Residue replacements in a nanobody directed at a cyanobacterial helix-turn-helix protein

The most distinctive residue of the site was an arginine on a target helix, a positive charge set among leucines. A binder placed there could answer it with an acid, or lie along the nonpolar part of its side chain and reach the leucines beside it. The target was a helix-turn-helix protein from Cyanophyceae; proteins with this fold commonly bind DNA. The binder was a nanobody, a single antibody domain that reaches its target mainly through three loops, CDR1, CDR2 and CDR3. Nothing described here was measured: the structures and the verdicts on binding alike are computational predictions.

Target sequence: MGLVKLRIKEFAAREGWTLKEVSERSKVPYSTVKSYAVSPGMVMADLTALRRLARTFDVLIEDLFDVVEE

Starting nanobody sequence: EVQLVESGGGLVQPGGSLRLSCAASGRIYRINAMGWYRQAPGKGRELVAGIIVVINIIGYADSVKGRFTISRDNAKNTLYLQMNSLRPEDTAVYYCAFLVATPSGRPGDTEDYWGQGTLVTVSS

This is the structural model for those sequences.
């Protein structure tokens, strides 16, 4: 069974942004961004936050998710 | 242009069941995500269950896992929430939300649509 997590750190690294900068650009609270970035598995993420992050990284919402083991 | 209408709320005893429905109408280009939120008096709105449509990922808040089931009818653009083993702490106004892509949008361009809410009261 694969784990699903959010690719927040990967996209931040691609842009050269800190998690604080991700928060500032997306208007998603820093605590939320950090929580999503460090969670190791299936994360119940707010849909509005997902929308803002996808727009900030210029990707589709589904691109934010990664199946780690399958 | 998209309108969401919730139904199925009401008063129920602890341990009871309710089924919420959310019917979408209007011109819908593409639904990216769907979900149920709730807001209890004096608390913030929280996500209860959600679906990321293209990759078919379904998630639940820990407080409802095993008791609530989210589902949808693709043909009717209708979202459901089956709520079993209801508890007084489930008392809240329940809202459905759809994230809908825009035809001319860039990646990640969606609009969120919300219903007006349906009240669920769990009390003896």
């Amino acid at each position: 069974m694969g784990l699903v997590k959010l690719r927040i750190k990967e996209f931040a690294a691609r842009e050269g942004w800190t998690l604080k900068e991700v928060s500032e650009r997306s208007k998603v609270p820093y605590s939320t961004v950090k929580s999503y970035a460090v969670s190791p598995g299936m994360v119940m993420a707010d849909l509005t936050a997902l929308r803002r992050l996808a727009r900030t990284f210029d990707v589709l919402i589904e691109d934010l998710f990664d199946v780690v083991e399958e | 242009e998209v309108q969401l209408v919730e139904s199925g709320g009401g008063l129920v005893q602890p341990g009871g069941s309710l089924r919420l429905s959310c019917a979408a109408s209007g011109r819908i280009y593409r639904i990216n995500a769907m979900g149920w939120y709730r807001q209890a008096p004096g608390k913030g709105r929280e996500l209860v269950a959600g679906i990321i449509v293209v990759i078919n990922i379904i998630g639940y808040a820990d407080s409802v896992k095993g008791r609530f089931t989210i589902s949808r009818d693709n043909a009717k653009n209708t979202l459901y929430l089956q709520m079993n083993s209801l508890r007084p702490e489930d008392t809240a106004v329940y809202y459905c939300a759809f994230l809908v892509a825009t035809p001319s949008g860039r990646p990640g361009d969606t609009e969120d649509y919300w219903g007006q809410g349906t009240l669920v009261t769990v009390s003896s």

Residues are numbered sequentially along each chain, not by an antibody scheme. The arginine was the target's R51, with L47 and L50 close by in the helices. Beyond it lay a loop carrying D58, V59 and L60, then I61 and E62, and finally a nonpolar patch formed by V4 and F65 in the strands. In the starting model, binder D112 formed a salt bridge with R51, binder L99 lay against L47 and R51, and CDR2 covered E62, F65 and V4. Each design below was compared with the parent, meaning the best design up to that point.

1. The first design combined G59->T in CDR2 with G108->A in CDR3. In the parent, G59 only grazed the target's M44, while G108 formed a backbone-to-backbone hydrogen bond with V59. Grafting the two replacements onto the parent was predicted to leave its grip on the target essentially unchanged, and the parent was retained. T59 made slight contact with V43 and M44, and A108 rested on D58 and V59 without the listed backbone bond. Y37 gained contact with L47 and D112 a hydrogen bond to T48, whereas L99 lost L47 and P107 lost V59. These gains and losses may have offset one another.

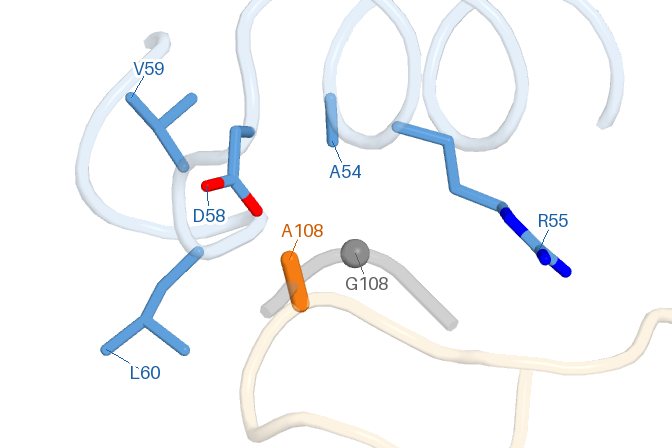
Close-up of G108->A near target residues A54, R55, D58, V59 and L60, with the old side chain in gray, the new one in orange and the target's residues in blue. In every panel, a dashed line is a polar contact in that particular model; the text counts only contacts that most of the models share.

2. The second design carried M34->V in CDR1. M34 sat at the margin of the interface, in slight contact with the target's L47. Following this replacement, the target was expected to be bound about as well as by the parent, which was kept. V34 made the same slight contact with L47. Exchanging one nonpolar side chain for a smaller one probably mattered little where so little was touched.

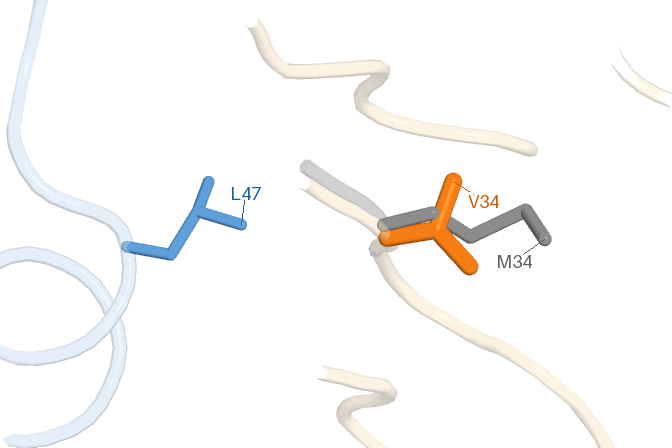
Close-up of M34->V beside the target's L47.

3. The third design carried V54->Y in CDR2, where V54 lay against the target's E62. The binder was changed at this one position, and what followed for predicted binding was enhancement; the variant became the parent. Y54 still lay against E62, and P107 in CDR3 gained contact with L60. The larger tyrosine may have covered more of the glutamate, although the contacts, being alike in kind, explained the gain only in part.

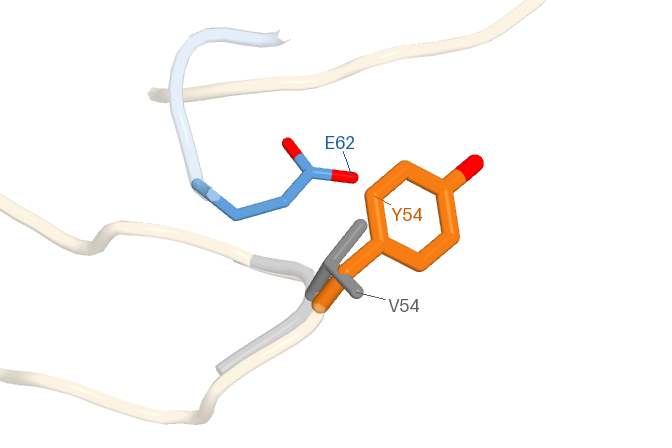
Close-up of V54->Y beside the target's E62.

4. The fourth design joined N32->K in CDR1, I57->V in CDR2 and R106->W in CDR3. In the parent, N32 lightly touched I61 and E62, I57 lay against V4 and F65, and R106 formed a salt bridge with the target's D58. The triple variant was predicted to lose affinity heavily, and the parent stood. No reliable placement of the variant was obtained, so no new contacts could be read. Tryptophan cannot replace the positive charge that faced D58, which may have contributed, but the three replacements were not separated.

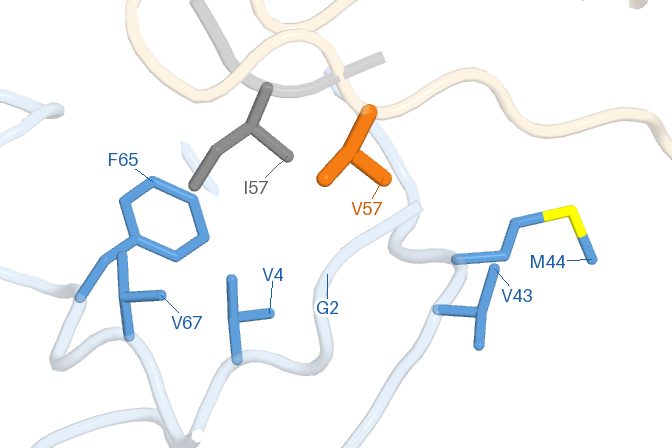
Close-up of I57->V near target residues V4, V43, M44 and F65.

5. The fifth design paired Y54->D in CDR2 with L99->A in CDR3. Y54 lay against E62, and L99 filled a nonpolar position against L47, R51 and I61. With both replacements introduced into the binder, binding to the target was predicted to weaken severely, and the parent was kept. The model again gave no trustworthy pose. An aspartate near E62 would set like charges together, and alanine offers far less nonpolar surface than leucine; either change, or both, could underlie the loss.

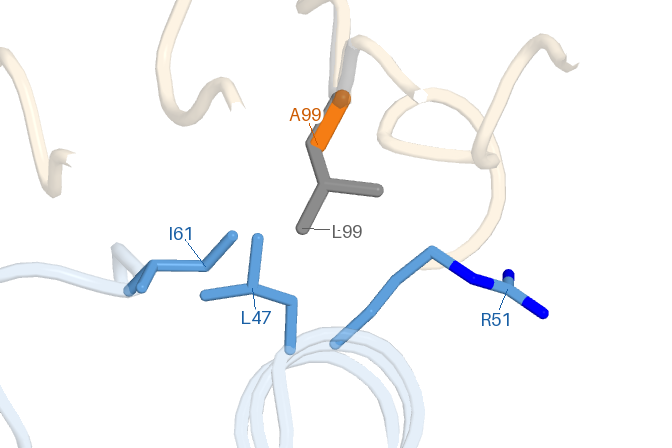
Close-up of L99->A near target residues L47, R51 and I61, with the variant laid onto the earlier design's pose.

6. The sixth design carried I57->T alone, in CDR2, where I57 lay against the target's V4 and F65. Grafting this replacement onto the parent was predicted to loosen its grip on the target drastically, and the parent was unchanged. The binding pose could not be modelled with confidence. Threonine is more polar than isoleucine and so less suited to a nonpolar patch, but that alone hardly accounted for so large a loss, and there were no contacts to settle the matter.

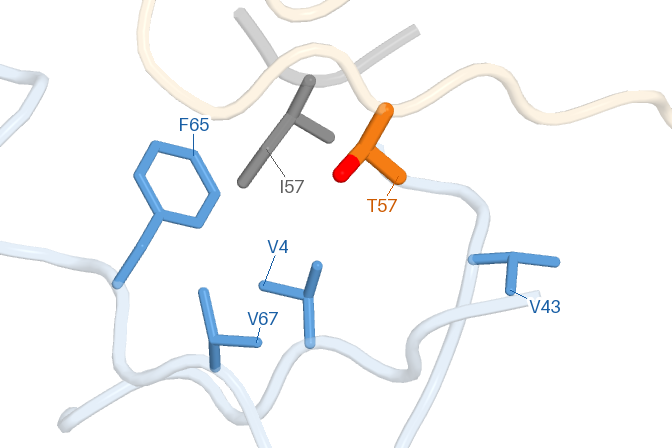
Close-up of I57->T near target residues V4, V43 and F65.

7. The seventh design carried E111->N in CDR3. E111 came only lightly into contact with the target's R51, despite the opposite charges. Following this replacement, the target was expected to be bound about as well as by the parent, which was retained. N111 kept the same light contact. Removing the negative charge probably cost little because E111 had formed no salt bridge in this parent, whereas D112 had.

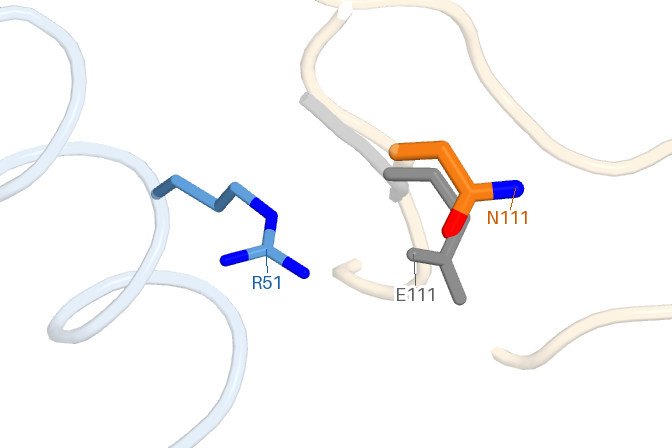
Close-up of E111->N beside the target's R51.

8. The eighth design changed two neighbours in CDR3, R106->Y and P107->R. R106 formed the salt bridge with D58, and P107 lay against D58, V59 and L60. The binder was changed at both positions, and what followed for predicted binding was impairment; the parent stood. Y106 moved into contact with R55, while R107 touched D58 and V59 and formed a new salt bridge with D63. One ion pair had thus been exchanged for another and the contact with L60 lost, a poor trade in the model, though the share of each replacement remained unknown.

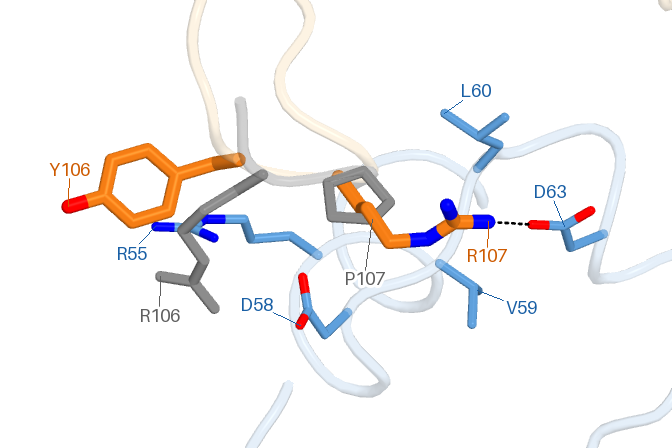
Close-up of R106->Y and P107->R near target residues R55, D58, V59, L60 and D63.

9. The ninth design carried D112->L in CDR3, replacing the residue that formed a salt bridge with R51 and lay against it. The D112->L variant of the binder was predicted to gain affinity, and it became the parent. L112 turned to L47 and T48 instead. N32 now lay against I61 and formed a hydrogen bond to E62, and Y37 gained L47, while A33 lost L47 and T110 lost its contact with R51. Nonpolar contact with L47 probably outweighed the ion pair given up.

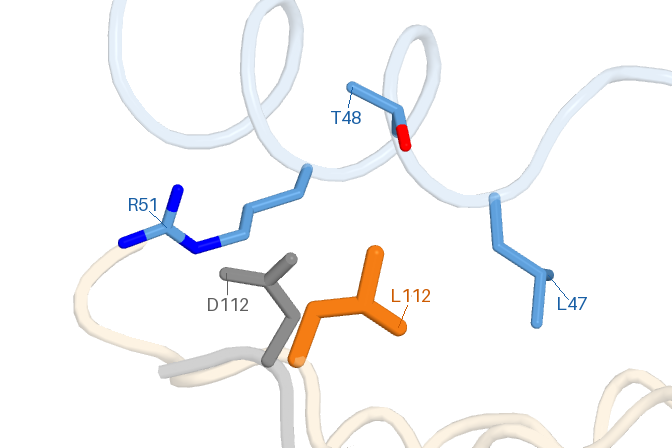
Close-up of D112->L near target residues L47, T48 and R51.

10. The tenth design combined N32->D in CDR1 with L112->D in CDR3. N32 lay against I61 and formed a hydrogen bond to E62; L112 lay against L47 and T48. With both replacements introduced, binding to the target was predicted to weaken, and the parent was kept. D112 restored the salt bridge with R51, but D32 sat near the like-charged E62. The salt bridge between R30 and E62 was lost, as were P107's contact with D58 and T110's backbone hydrogen bond to R51. A33 regained L47, I52 gained I61 and T110 regained contact with R51. The previous comparison had already shown leucine ahead of aspartate at position 112, so the added effect of D32 could not be judged.

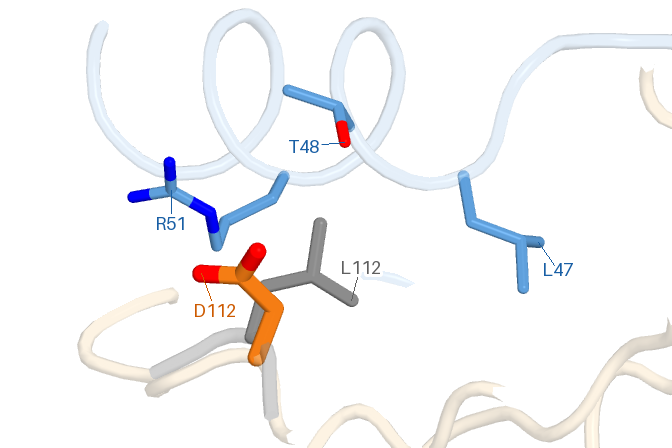
Close-up of L112->D near target residues L47, T48 and R51.

11. The eleventh design joined R30->M in CDR1, I52->L in CDR2 and R106->I in CDR3. R30 formed a salt bridge with E62, I52 lay against E62 and F65, and R106 formed its salt bridge with D58. Grafting the three onto the parent was predicted to loosen its grip on the target very markedly, and the parent was unchanged. No dependable pose emerged. Two positive charges that had faced target acids were gone, a plausible cause, though the part played by I52->L could not be excluded.

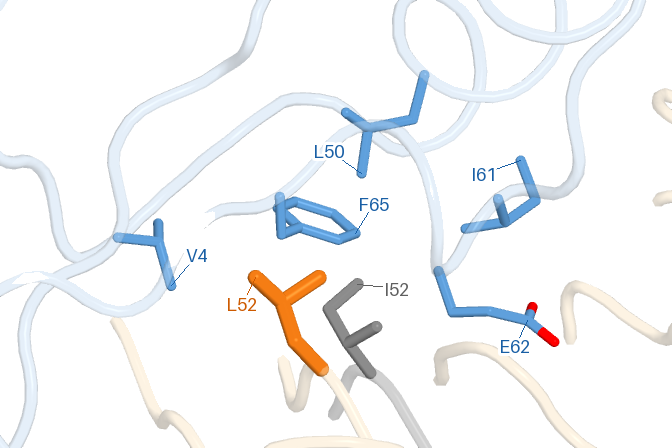
Close-up of I52->L near target residues V4, L50, I61, E62 and F65.

12. The twelfth design carried I57->K in CDR2, where I57 lay against V4 and F65. Following this replacement, the target was expected to be bound worse than by the parent, which was retained. K57 formed a hydrogen bond to the backbone of G2 and kept V4, but its contact with F65 was gone, and I52 and I55 both lost E62. A charged side chain probably suited this nonpolar patch poorly, and one new hydrogen bond did not make up for it.

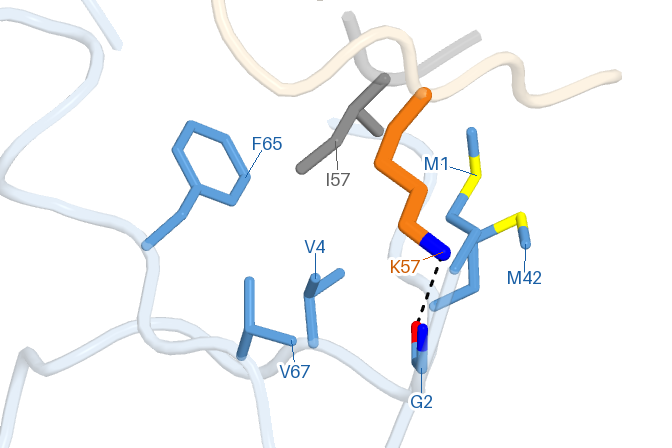
Close-up of I57->K near target residues G2, V4 and F65.

13. The thirteenth design carried L112->V in CDR3, where L112 lay against L47 and T48. The binder was changed only in the size of this side chain, yet what followed for predicted binding was impairment, and the parent stood. V112 touched R51 instead. A33 and the binder's own L47 gained the target's L47, and I52 gained I61, but R30 lost its salt bridge with E62, N32 lost I61 and Y37 lost L47. The shorter valine probably could not hold the contacts that leucine had made.

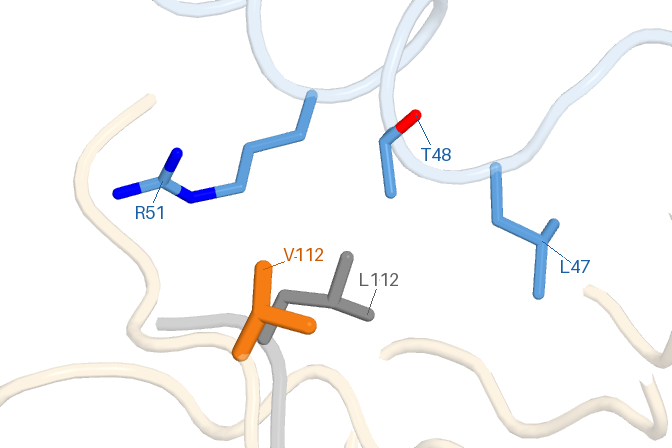
Close-up of L112->V near target residues L47, T48 and R51.

14. The fourteenth design joined Y54->V and I55->V in CDR2 with E111->N in CDR3. Y54 lay against E62, I55 against E62 and F65, and E111 now formed a salt bridge with R51. The triple variant was predicted to gain affinity and became the parent. V54 touched both I61 and E62, V55 kept E62 and F65, and N111 made only slight contact with R51. A33 gained L47 and T110 a hydrogen bond to R51, while N32 lost its hydrogen bond to E62, Y37 lost L47 and I52 lost E62. Valine had been the weaker choice at position 54 in the starting background, so its value probably depended on its surroundings; the gain belonged to the set.

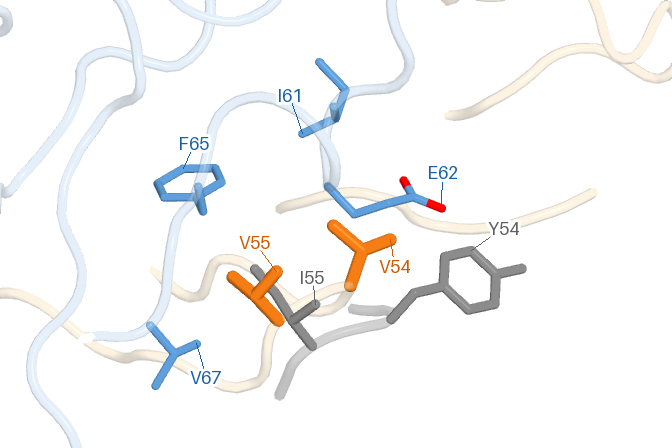
Close-up of Y54->V and I55->V near target residues I61, E62 and F65.

15. The fifteenth design paired I57->T in CDR2 with T110->L in CDR3. I57 lay against V4, and T110 held R51 by a backbone hydrogen bond and a further hydrogen bond. With both replacements introduced into the binder, binding to the target was predicted to improve, and the variant became the parent. T57 touched V4 and V43; L110 kept the backbone hydrogen bond and lay against R51 and I61. The nonpolar leucine probably suited I61, but the two effects were not separated. I57->T alone had failed badly in an earlier parent, so its effect appeared to depend on the rest of the binder.

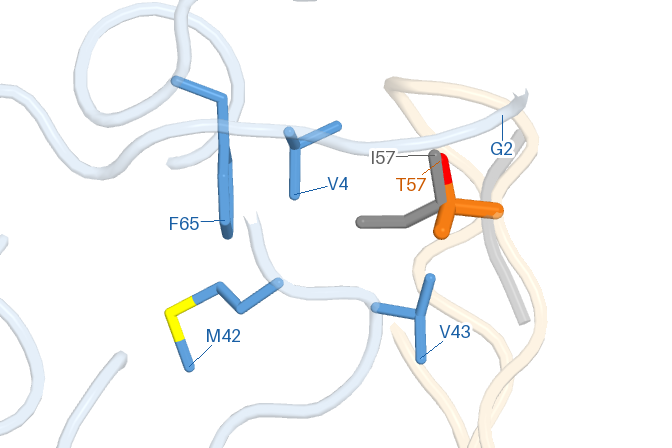
Close-up of I57->T near target residues G2, V4, V43 and F65.

16. The sixteenth design carried L99->W in CDR3, where L99 lay against R51 and I61. Grafting this replacement onto the parent was predicted to loosen its grip on the target severely, and the parent was kept. No reliable pose was found. Tryptophan is nonpolar too, so its much greater bulk was the likelier difficulty.

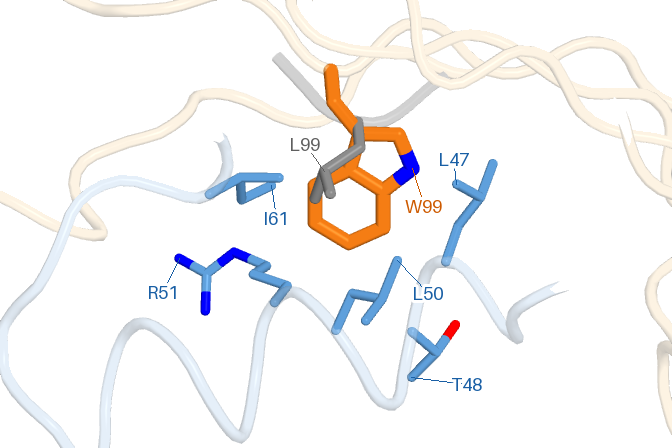
Close-up of L99->W near target residues L47, R51 and I61.

The overall best was therefore the design carrying I57->T and T110->L, predicted to bind far better than the starting nanobody. It differed from the start by I55->V, I57->T, T110->L, E111->N and D112->L, position 54 having returned to valine.

Final nanobody sequence: EVQLVESGGGLVQPGGSLRLSCAASGRIYRINAMGWYRQAPGKGRELVAGIIVVVNTIGYADSVKGRFTISRDNAKNTLYLQMNSLRPEDTAVYYCAFLVATPSGRPGDLNLYWGQGTLVTVSS

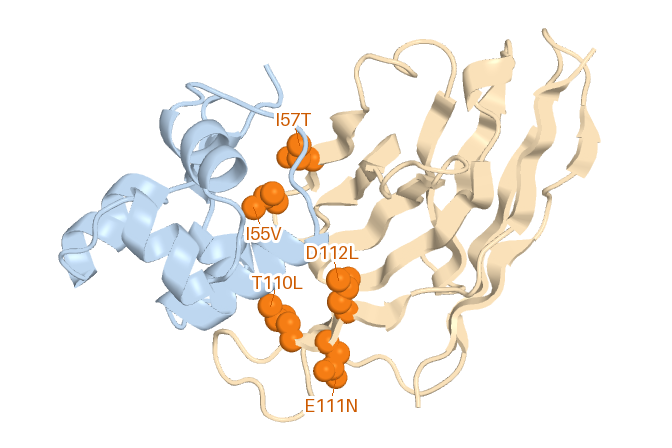
The whole final complex, with the target in pale blue, the binder in pale orange and the side chains that differ from the start as orange spheres.

Taken together, the predictions favored a binder that met the R51 region mainly with nonpolar side chains. Leucine at position 112, against L47 and T48, had the clearest support: it outdid aspartate, and valine in its place was worse. Leucine at position 99, against R51 and I61, also seemed important, since tryptophan was strongly disfavored and alanine failed in company with Y54->D. Leucine at position 110 was promising but was tested only alongside I57->T. In CDR2, small nonpolar residues at positions 54 and 55 suited I61, E62 and F65, although tyrosine at 54 had helped in an earlier background. At position 57, lysine was disfavored, while threonine succeeded or failed with its context. Arginine at position 30 was worth keeping for its salt bridge with E62, and asparagine at 32 for its contact with I61; both were replaced only in combinations that did worse. Arginine at 106 was likewise never replaced without a loss, but always in company, and it made no listed contact in the final model. P107 and G108 met the loop around V59, the latter through its backbone. Positions 34 and 111 tolerated change. The predictions advised against placing acids beside E62, and against giving up nonpolar contact with L47 merely to pair a charge with R51.